The starting design was a 123-residue nanobody modelled against a largely helical face of its target, a DUF1659 domain-containing protein from Staphylococcus.

Target sequence: MNTKQVALILTQNIITPEGKTSKSTRKINQLNPDATNDDLRRFATIIETLTGEHYDQVEVVKTSIISM

Starting nanobody: EVQLVESGGGLVQPGGSLRLSCAASGFTFSDYSMSWVRQAPGKGLEWIGTIWTGGVILYNPSLKSLVTISRDNSKNTLYLQMNSLRAEDTATYYCAAIDATGPPPPGKGLDYWGQGTTVTVSS

In silico complex, binder last:
Amino acid sequence: MNTKQVALILTQNIITPEGKTSKSTRKINQLNPDATNDDLRRFATIIETLTGEHYDQVEVVKTSIISM
Amino acid sequence: EVQLVESGGGLVQPGGSLRLSCAASGFTFSDYSMSWVRQAPGKGLEWIGTIWTGGVILYNPSLKSLVTISRDNSKNTLYLQMNSLRAEDTATYYCAAIDATGPPPPGKGLDYWGQGTTVTVSS
């Protein structure tokens, strides 16, 4: 696997005063492609600590080069 | 007793460089991932980067070209090299540690914090 780019998408489900669910996302690009999923889970908790947010979904986006 | 003590802050002119240190004690340093975080006056906390126990480093993309994080496990010390400093880099710089063994607890990503060292970038 020749992973070129790693991005993390952190999603909060927010309950409005009307009781409806809304989503808010934070995207962090250009992360080290050698990071493991455990590294990225711990990273999400660091961001939660720094922002006060709680993430309901953590999504990893990986872009790889395929050799011809 | 866990202690993290930052040092190396001070006054620097724009374009200058500084190396900050974070001396750690009271835990097995090599089992902990280490982070640098800063807070500019009147602003929120800004994550700079994290170095994991396996040596993988994650950087804030907006700061990646300006900073280098390293650790020396034999000296229980974390470093932050900053180059080409600008007035906007004026902040208190904190080191923080997270146990890299086992799953992280919910809502807790940084277990221990230093008291911070202040960097002022001014003409």

Numbering runs sequentially along each chain, without an antibody scheme. Every structure and binding effect here was computed and would need confirming by experiment.

The nanobody's framework residues Val37, Leu45, Trp47 and Trp113 gathered around target Leu50. CDR2 lay against the target from Leu31 to Phe43, while CDR3 followed the helix, its backbone hydrogen-bonding to target Arg42 and Thr49. This was our first running best.

## Step 1: G109Y

The binder carrying G109Y underperformed the running best in predicted binding. Gly109 in CDR3 had hydrogen-bonded through its backbone to target Thr49, and with tyrosine no reliable pose emerged. Such a close approach may leave no room for a ring.

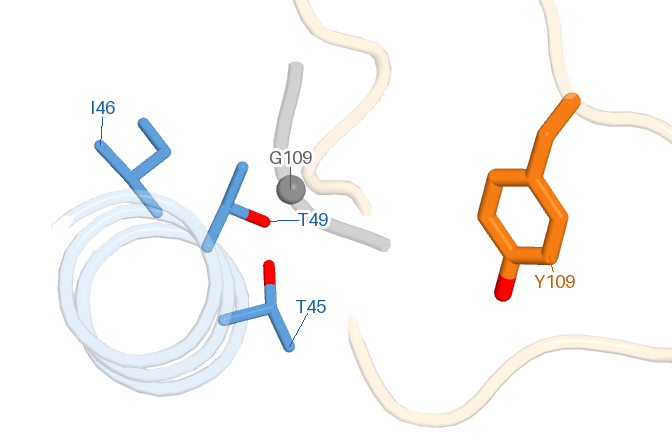
G109Y overlaid on the earlier pose, with the old residue gray, the new orange, and target Thr45, Ile46 and Thr49 blue. The close-ups each come from a single predicted structure, whose polar contacts are dashed; a bond that most other predictions lack is treated as absent in the text.

## Step 2: W52D

Next came W52D, which hurt predicted binding. Trp52 in CDR2 had rested against target Asp39, Arg42 and Phe43. The variant's placement was uncertain, but aspartate probably sacrificed that broad surface and brought negative charge near Asp39.

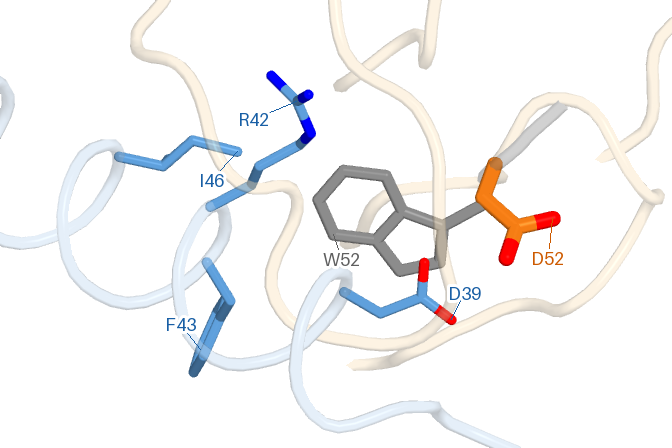
W52D overlaid on the earlier pose, beside target Asp39, Arg42, Phe43 and Ile46.

## Step 3: L110F

Under L110F, the modelled interaction was disfavoured. Leu110 in CDR3 had nestled against target Ile46 and Leu50. Phenylalanine is also hydrophobic, yet gave no convincing pose, suggesting that shape mattered here.

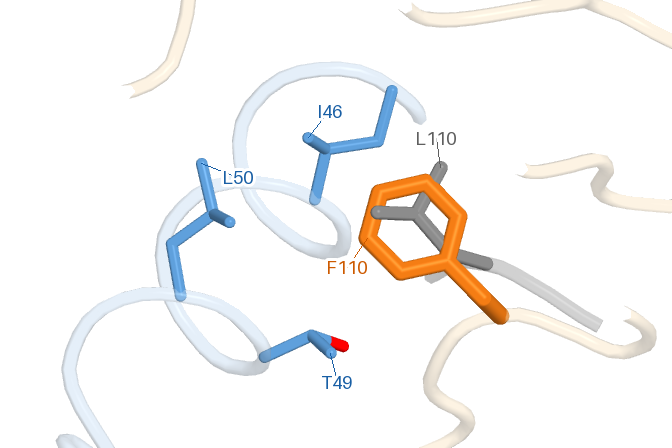
L110F beside target Ile46, Thr49 and Leu50.

## Step 4: V56S

With V56S, the binder was expected to bind less tightly. Val56 in CDR2 had touched target Asn32, Asp34 and Ala35. The variant could not be placed confidently, perhaps because small, polar serine offered too little packing surface.

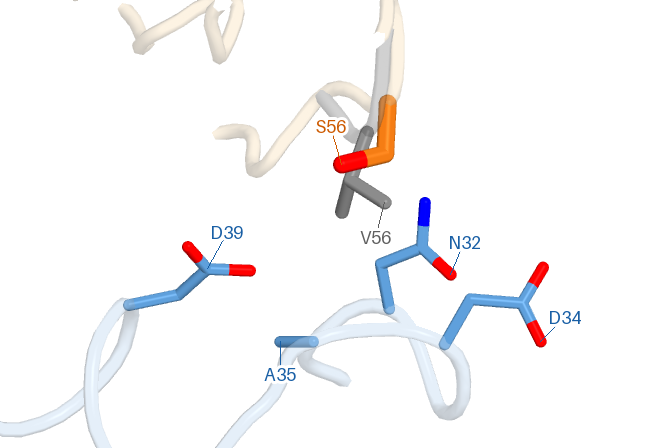
V56S overlaid on the earlier pose, beside target Asn32, Asp34, Ala35 and Asp39.

## Step 5: L110V

The binder carrying L110V fell short of the running best in predicted binding, and its pose was uncertain. Valine is shorter than leucine and may not have reached across target Ile46 and Leu50. Both a larger and a smaller replacement had now lost.

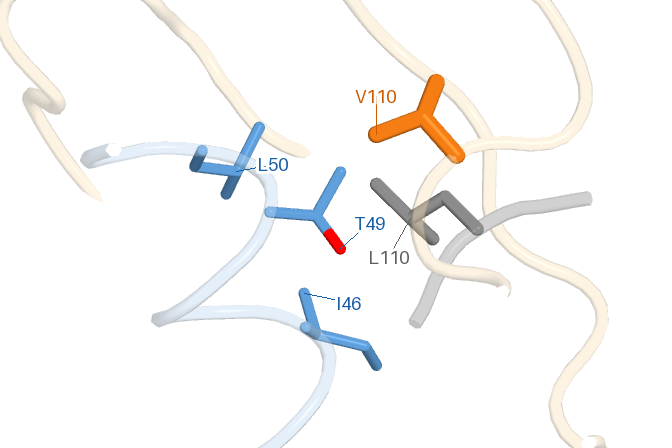
L110V beside target Ile46, Thr49 and Leu50.

## Step 6: V56L

Binding was computed for V56L, and the mutation hurt it. Valine's fit against target Asn32, Asp34 and Ala35 gave way to an unresolved pose. Taken with serine, this suggested a spot suited to a compact hydrophobic side chain.

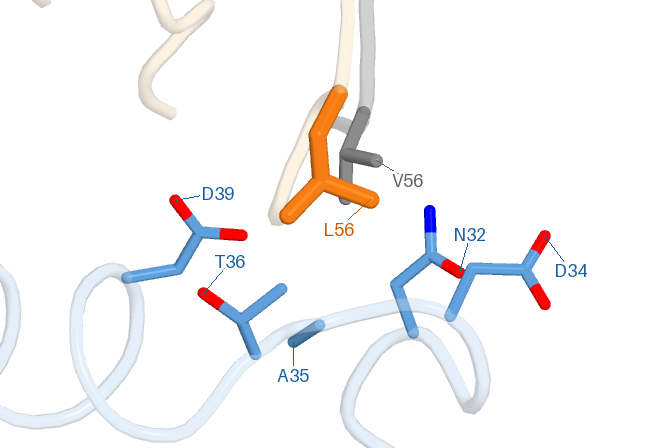
V56L beside target Asn32, Asp34, Ala35, Thr36 and Asp39.

## Step 7: L58D and G109E

Under L58D and G109E together, the predicted interaction was disfavoured, with no dependable pose. Binder Leu58 had contacted target Leu31, Asn32 and Phe43, and Gly109 had bonded to target Thr49. Burying a charge or crowding CDR3 could each explain the loss, and we could not separate them.

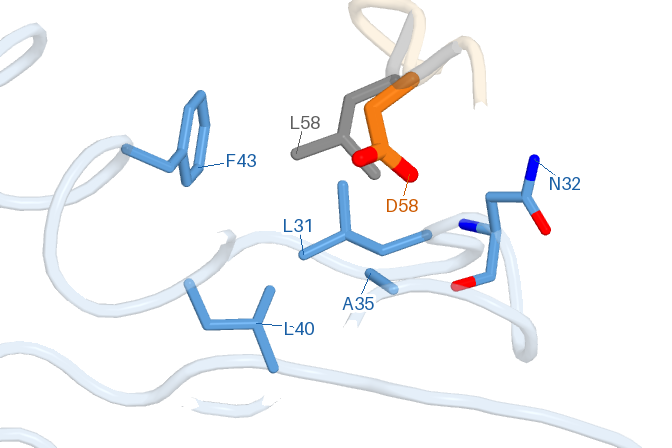
L58D overlaid on the earlier pose, beside target Leu31, Asn32, Ala35, Leu40 and Phe43.

## Step 8: T50V

With T50V, weaker binding was expected. Thr50 in CDR2 had only grazed target Ile46, and the variant had no trustworthy pose. That faint contact did not explain the cost of swapping a hydroxyl for a methyl. The start remained the running best.

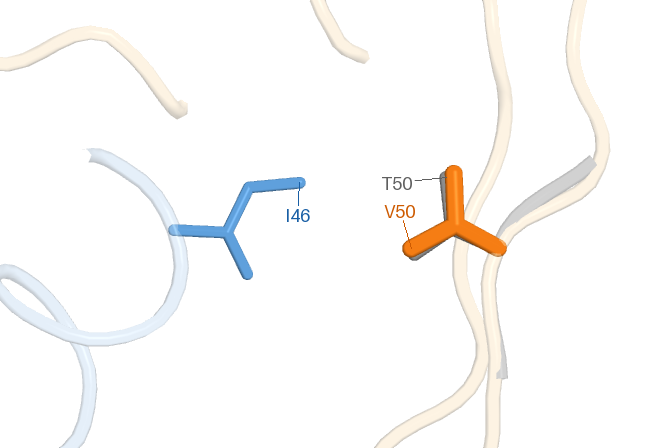
T50V overlaid on the earlier pose, beside target Ile46.

## Step 9: G102K

The binder carrying G102K far outperformed the running best in predicted binding. Lys102 in CDR3 kept glycine's backbone hydrogen bond to target Arg42, and the changes lay elsewhere. Binder Thr50 settled against target Ile46, the Gly107 backbone bonded to target Thr49, and Gly109 made a backbone-to-backbone bond with target Thr45. Meanwhile, binder Trp47 lost target Ile47, and Asp99 lost its backbone bond to target Arg42.

Replacing a flexible glycine may have steadied the loop in a better-fitting shape, provided the new side chain suited its surroundings. G102K was carried forward.

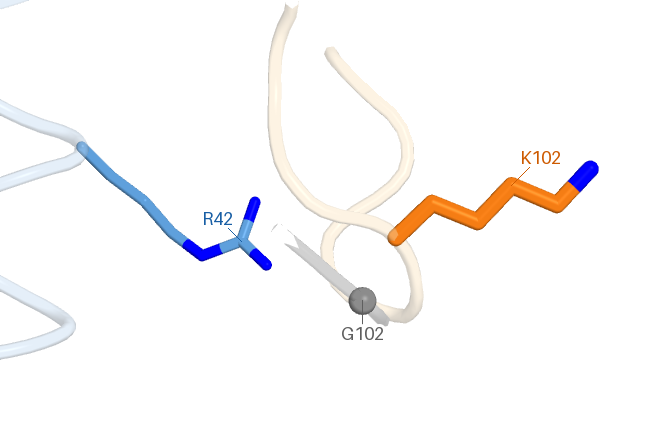
G102K beside target Arg42.

## Step 10: G109Y

On this new background, G109Y hurt predicted binding badly. Gly109 had been making backbone bonds to target Thr45 and Thr49, and tyrosine again left the pose in doubt. The loop apparently still needed to hug the helix.

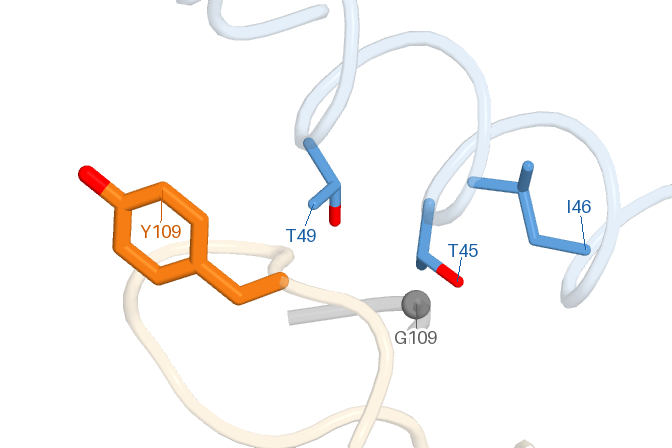
G109Y overlaid on the earlier pose, beside target Thr45, Ile46 and Thr49.

## Step 11: K102D

Under K102D, the modelled interaction was strongly disfavoured. Lys102 had bonded through its backbone to target Arg42, and although aspartate might seem a natural partner for arginine, no reliable pose emerged. Simply removing glycine was therefore not enough, and lysine's charge, length or backbone preference probably mattered.

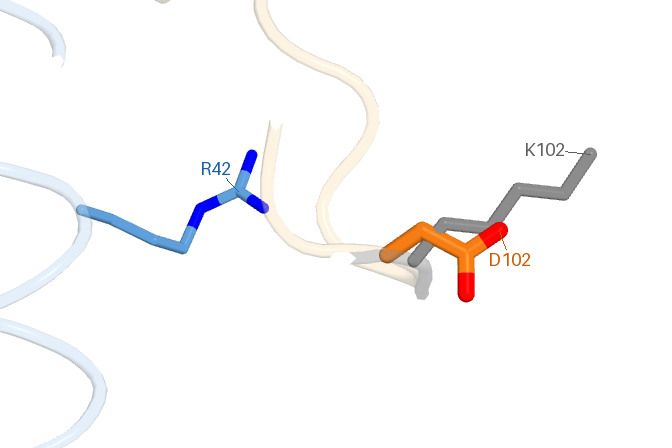
K102D beside target Arg42.

## Step 12: L58I

With L58I, the binder was expected to bind much less tightly. In the running best, Leu58 lay against target Asn32 and Phe43. Isoleucine kept Phe43 but traded Asn32 for Leu31 and Ala35, while binder Lys64 lost a hydrogen bond to the backbone of target Gln30. Branching nearer the backbone may have shifted this edge of the interface.

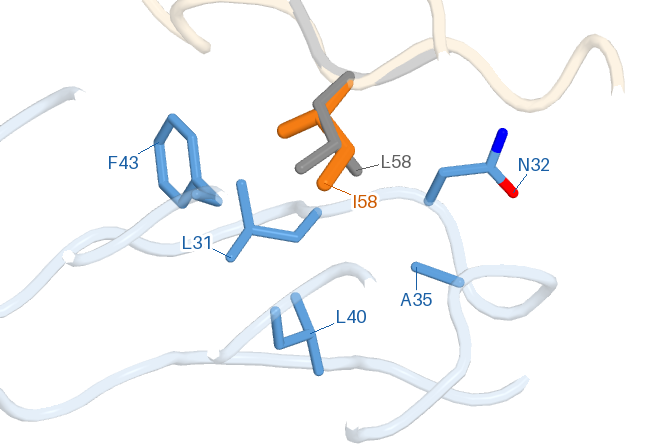
L58I beside target Leu31, Asn32, Ala35, Leu40 and Phe43.

## Step 13: S35A and P106G

The binder carrying S35A and P106G fell far below the running best in predicted binding. Ser35 in CDR1 had brushed target Ile46, and Pro106 in CDR3 had brushed target Glu48. Neither replacement held a consistent contact.

Binder Thr50 and Trp52 also came away from target Ile46, and Gly107 lost a backbone bond to target Glu48, although binder Trp47 and Ile98 gained packing against target Ile47 and Ile46, respectively. A looser CDR3 was one possible cause, but neither mutation was tested alone.

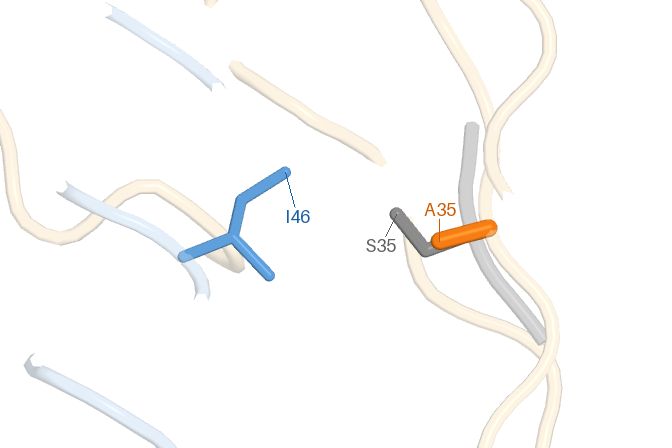
S35A beside target Ile46.

## Step 14: P105R

Binding was computed for P105R, and the mutation helped. Like proline, Arg105 in CDR3 only skimmed target Thr45. Binder Pro104 traded target Thr45 for Arg41, and Trp47 regained target Ile47, while backbone bonds from binder Ala100 to target Arg42 and from Gly109 to target Thr45 disappeared. These mixed changes did not clearly explain the gain. P105R joined G102K in the running best.

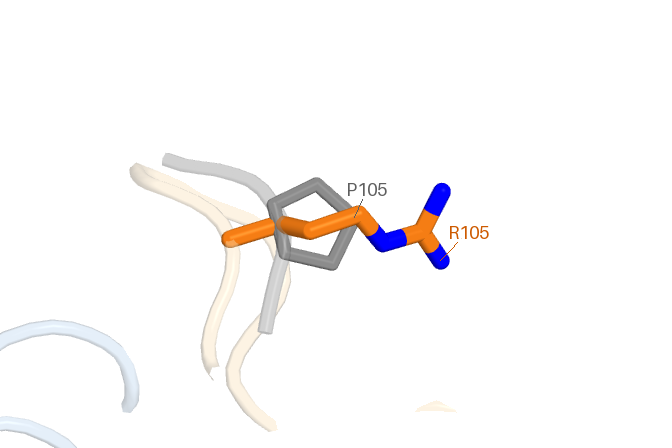
P105R, with no target residue close enough to be drawn.

## Step 15: I57M and G109F

Under I57M and G109F, the predicted interaction was heavily disfavoured, and the complex could not be modelled confidently. Binder Ile57 and Gly109 had made backbone bonds to target Asn32 and Thr49, respectively. The tyrosine results made a ring at 109 the likelier cause, though methionine may have contributed.

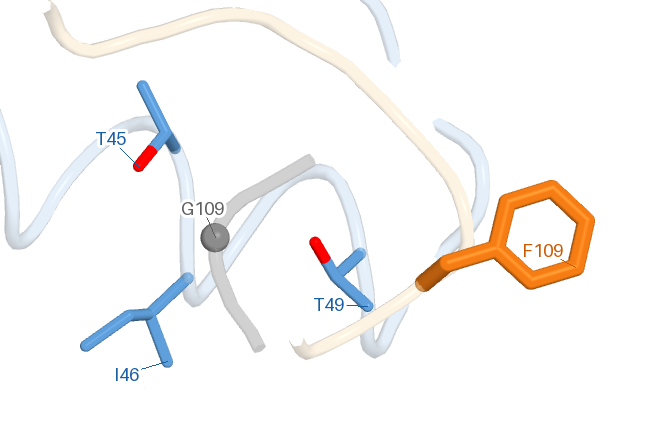
G109F overlaid on the earlier pose, beside target Thr45, Ile46 and Thr49.

## Step 16: W52F and P106S

With W52F and P106S, the binder was expected to bind more tightly. Trp52 had covered target Asp39, Arg42, Phe43 and Ile46, and the smaller phenylalanine kept only Asp39 and Arg42. Where Pro106 had scarcely reached target Thr45 and Glu48, serine hydrogen-bonded to Glu48 and His54. Those bonds may have outweighed the lost packing, but neither mutation could be credited alone. Both were kept.

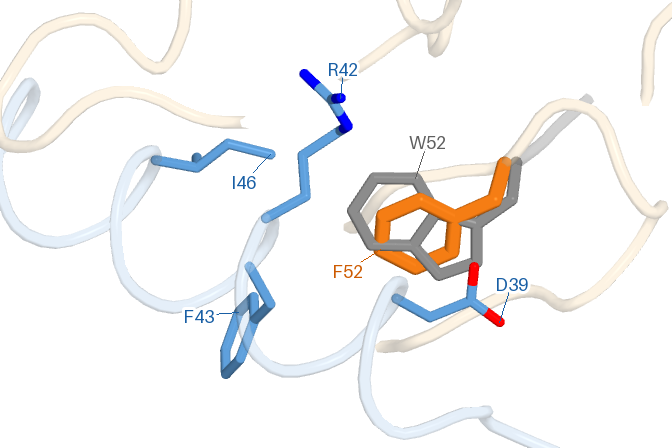
W52F beside target Asp39, Arg42, Phe43 and Ile46.

## What this target wants

The best design overall carried W52F, G102K, P105R and P106S. It was predicted to bind far better than the start, with a confidently modelled interface.

Final nanobody: EVQLVESGGGLVQPGGSLRLSCAASGFTFSDYSMSWVRQAPGKGLEWIGTIFTGGVILYNPSLKSLVTISRDNSKNTLYLQMNSLRAEDTATYYCAAIDATKPPRSGKGLDYWGQGTTVTVSS

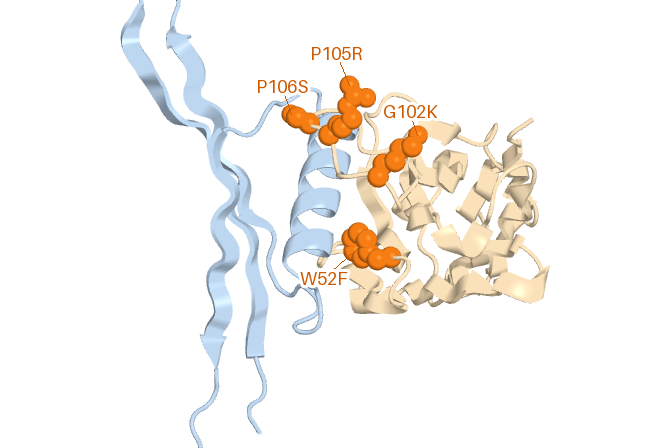
The final complex, with the target pale blue, the binder pale orange, and side chains that differ from the start as orange spheres.

So what should you take away? The predictions favoured a hydrophobic centre, with binder Val37, Leu45, Trp47, Leu110 and Trp113 around target Leu50. In CDR2, they favoured threonine at 50, an aromatic ring at 52 against target Asp39 and Arg42, compact valine at 56, and leucine at 58 against target Phe43.

In CDR3, they favoured a backbone close enough to hydrogen-bond to target Arg42, Glu48 and Thr49, with lysine at 102, arginine at 105 and glycine at 109. Serine at 106, tested only alongside Phe52, supplied a polar link to target Glu48 and His54.

They argued against rings at binder position 109, aspartate at 52 or 102, and even conservative reshaping at 56, 58 and 110, where hydrophobicity alone was not enough to preserve predicted binding.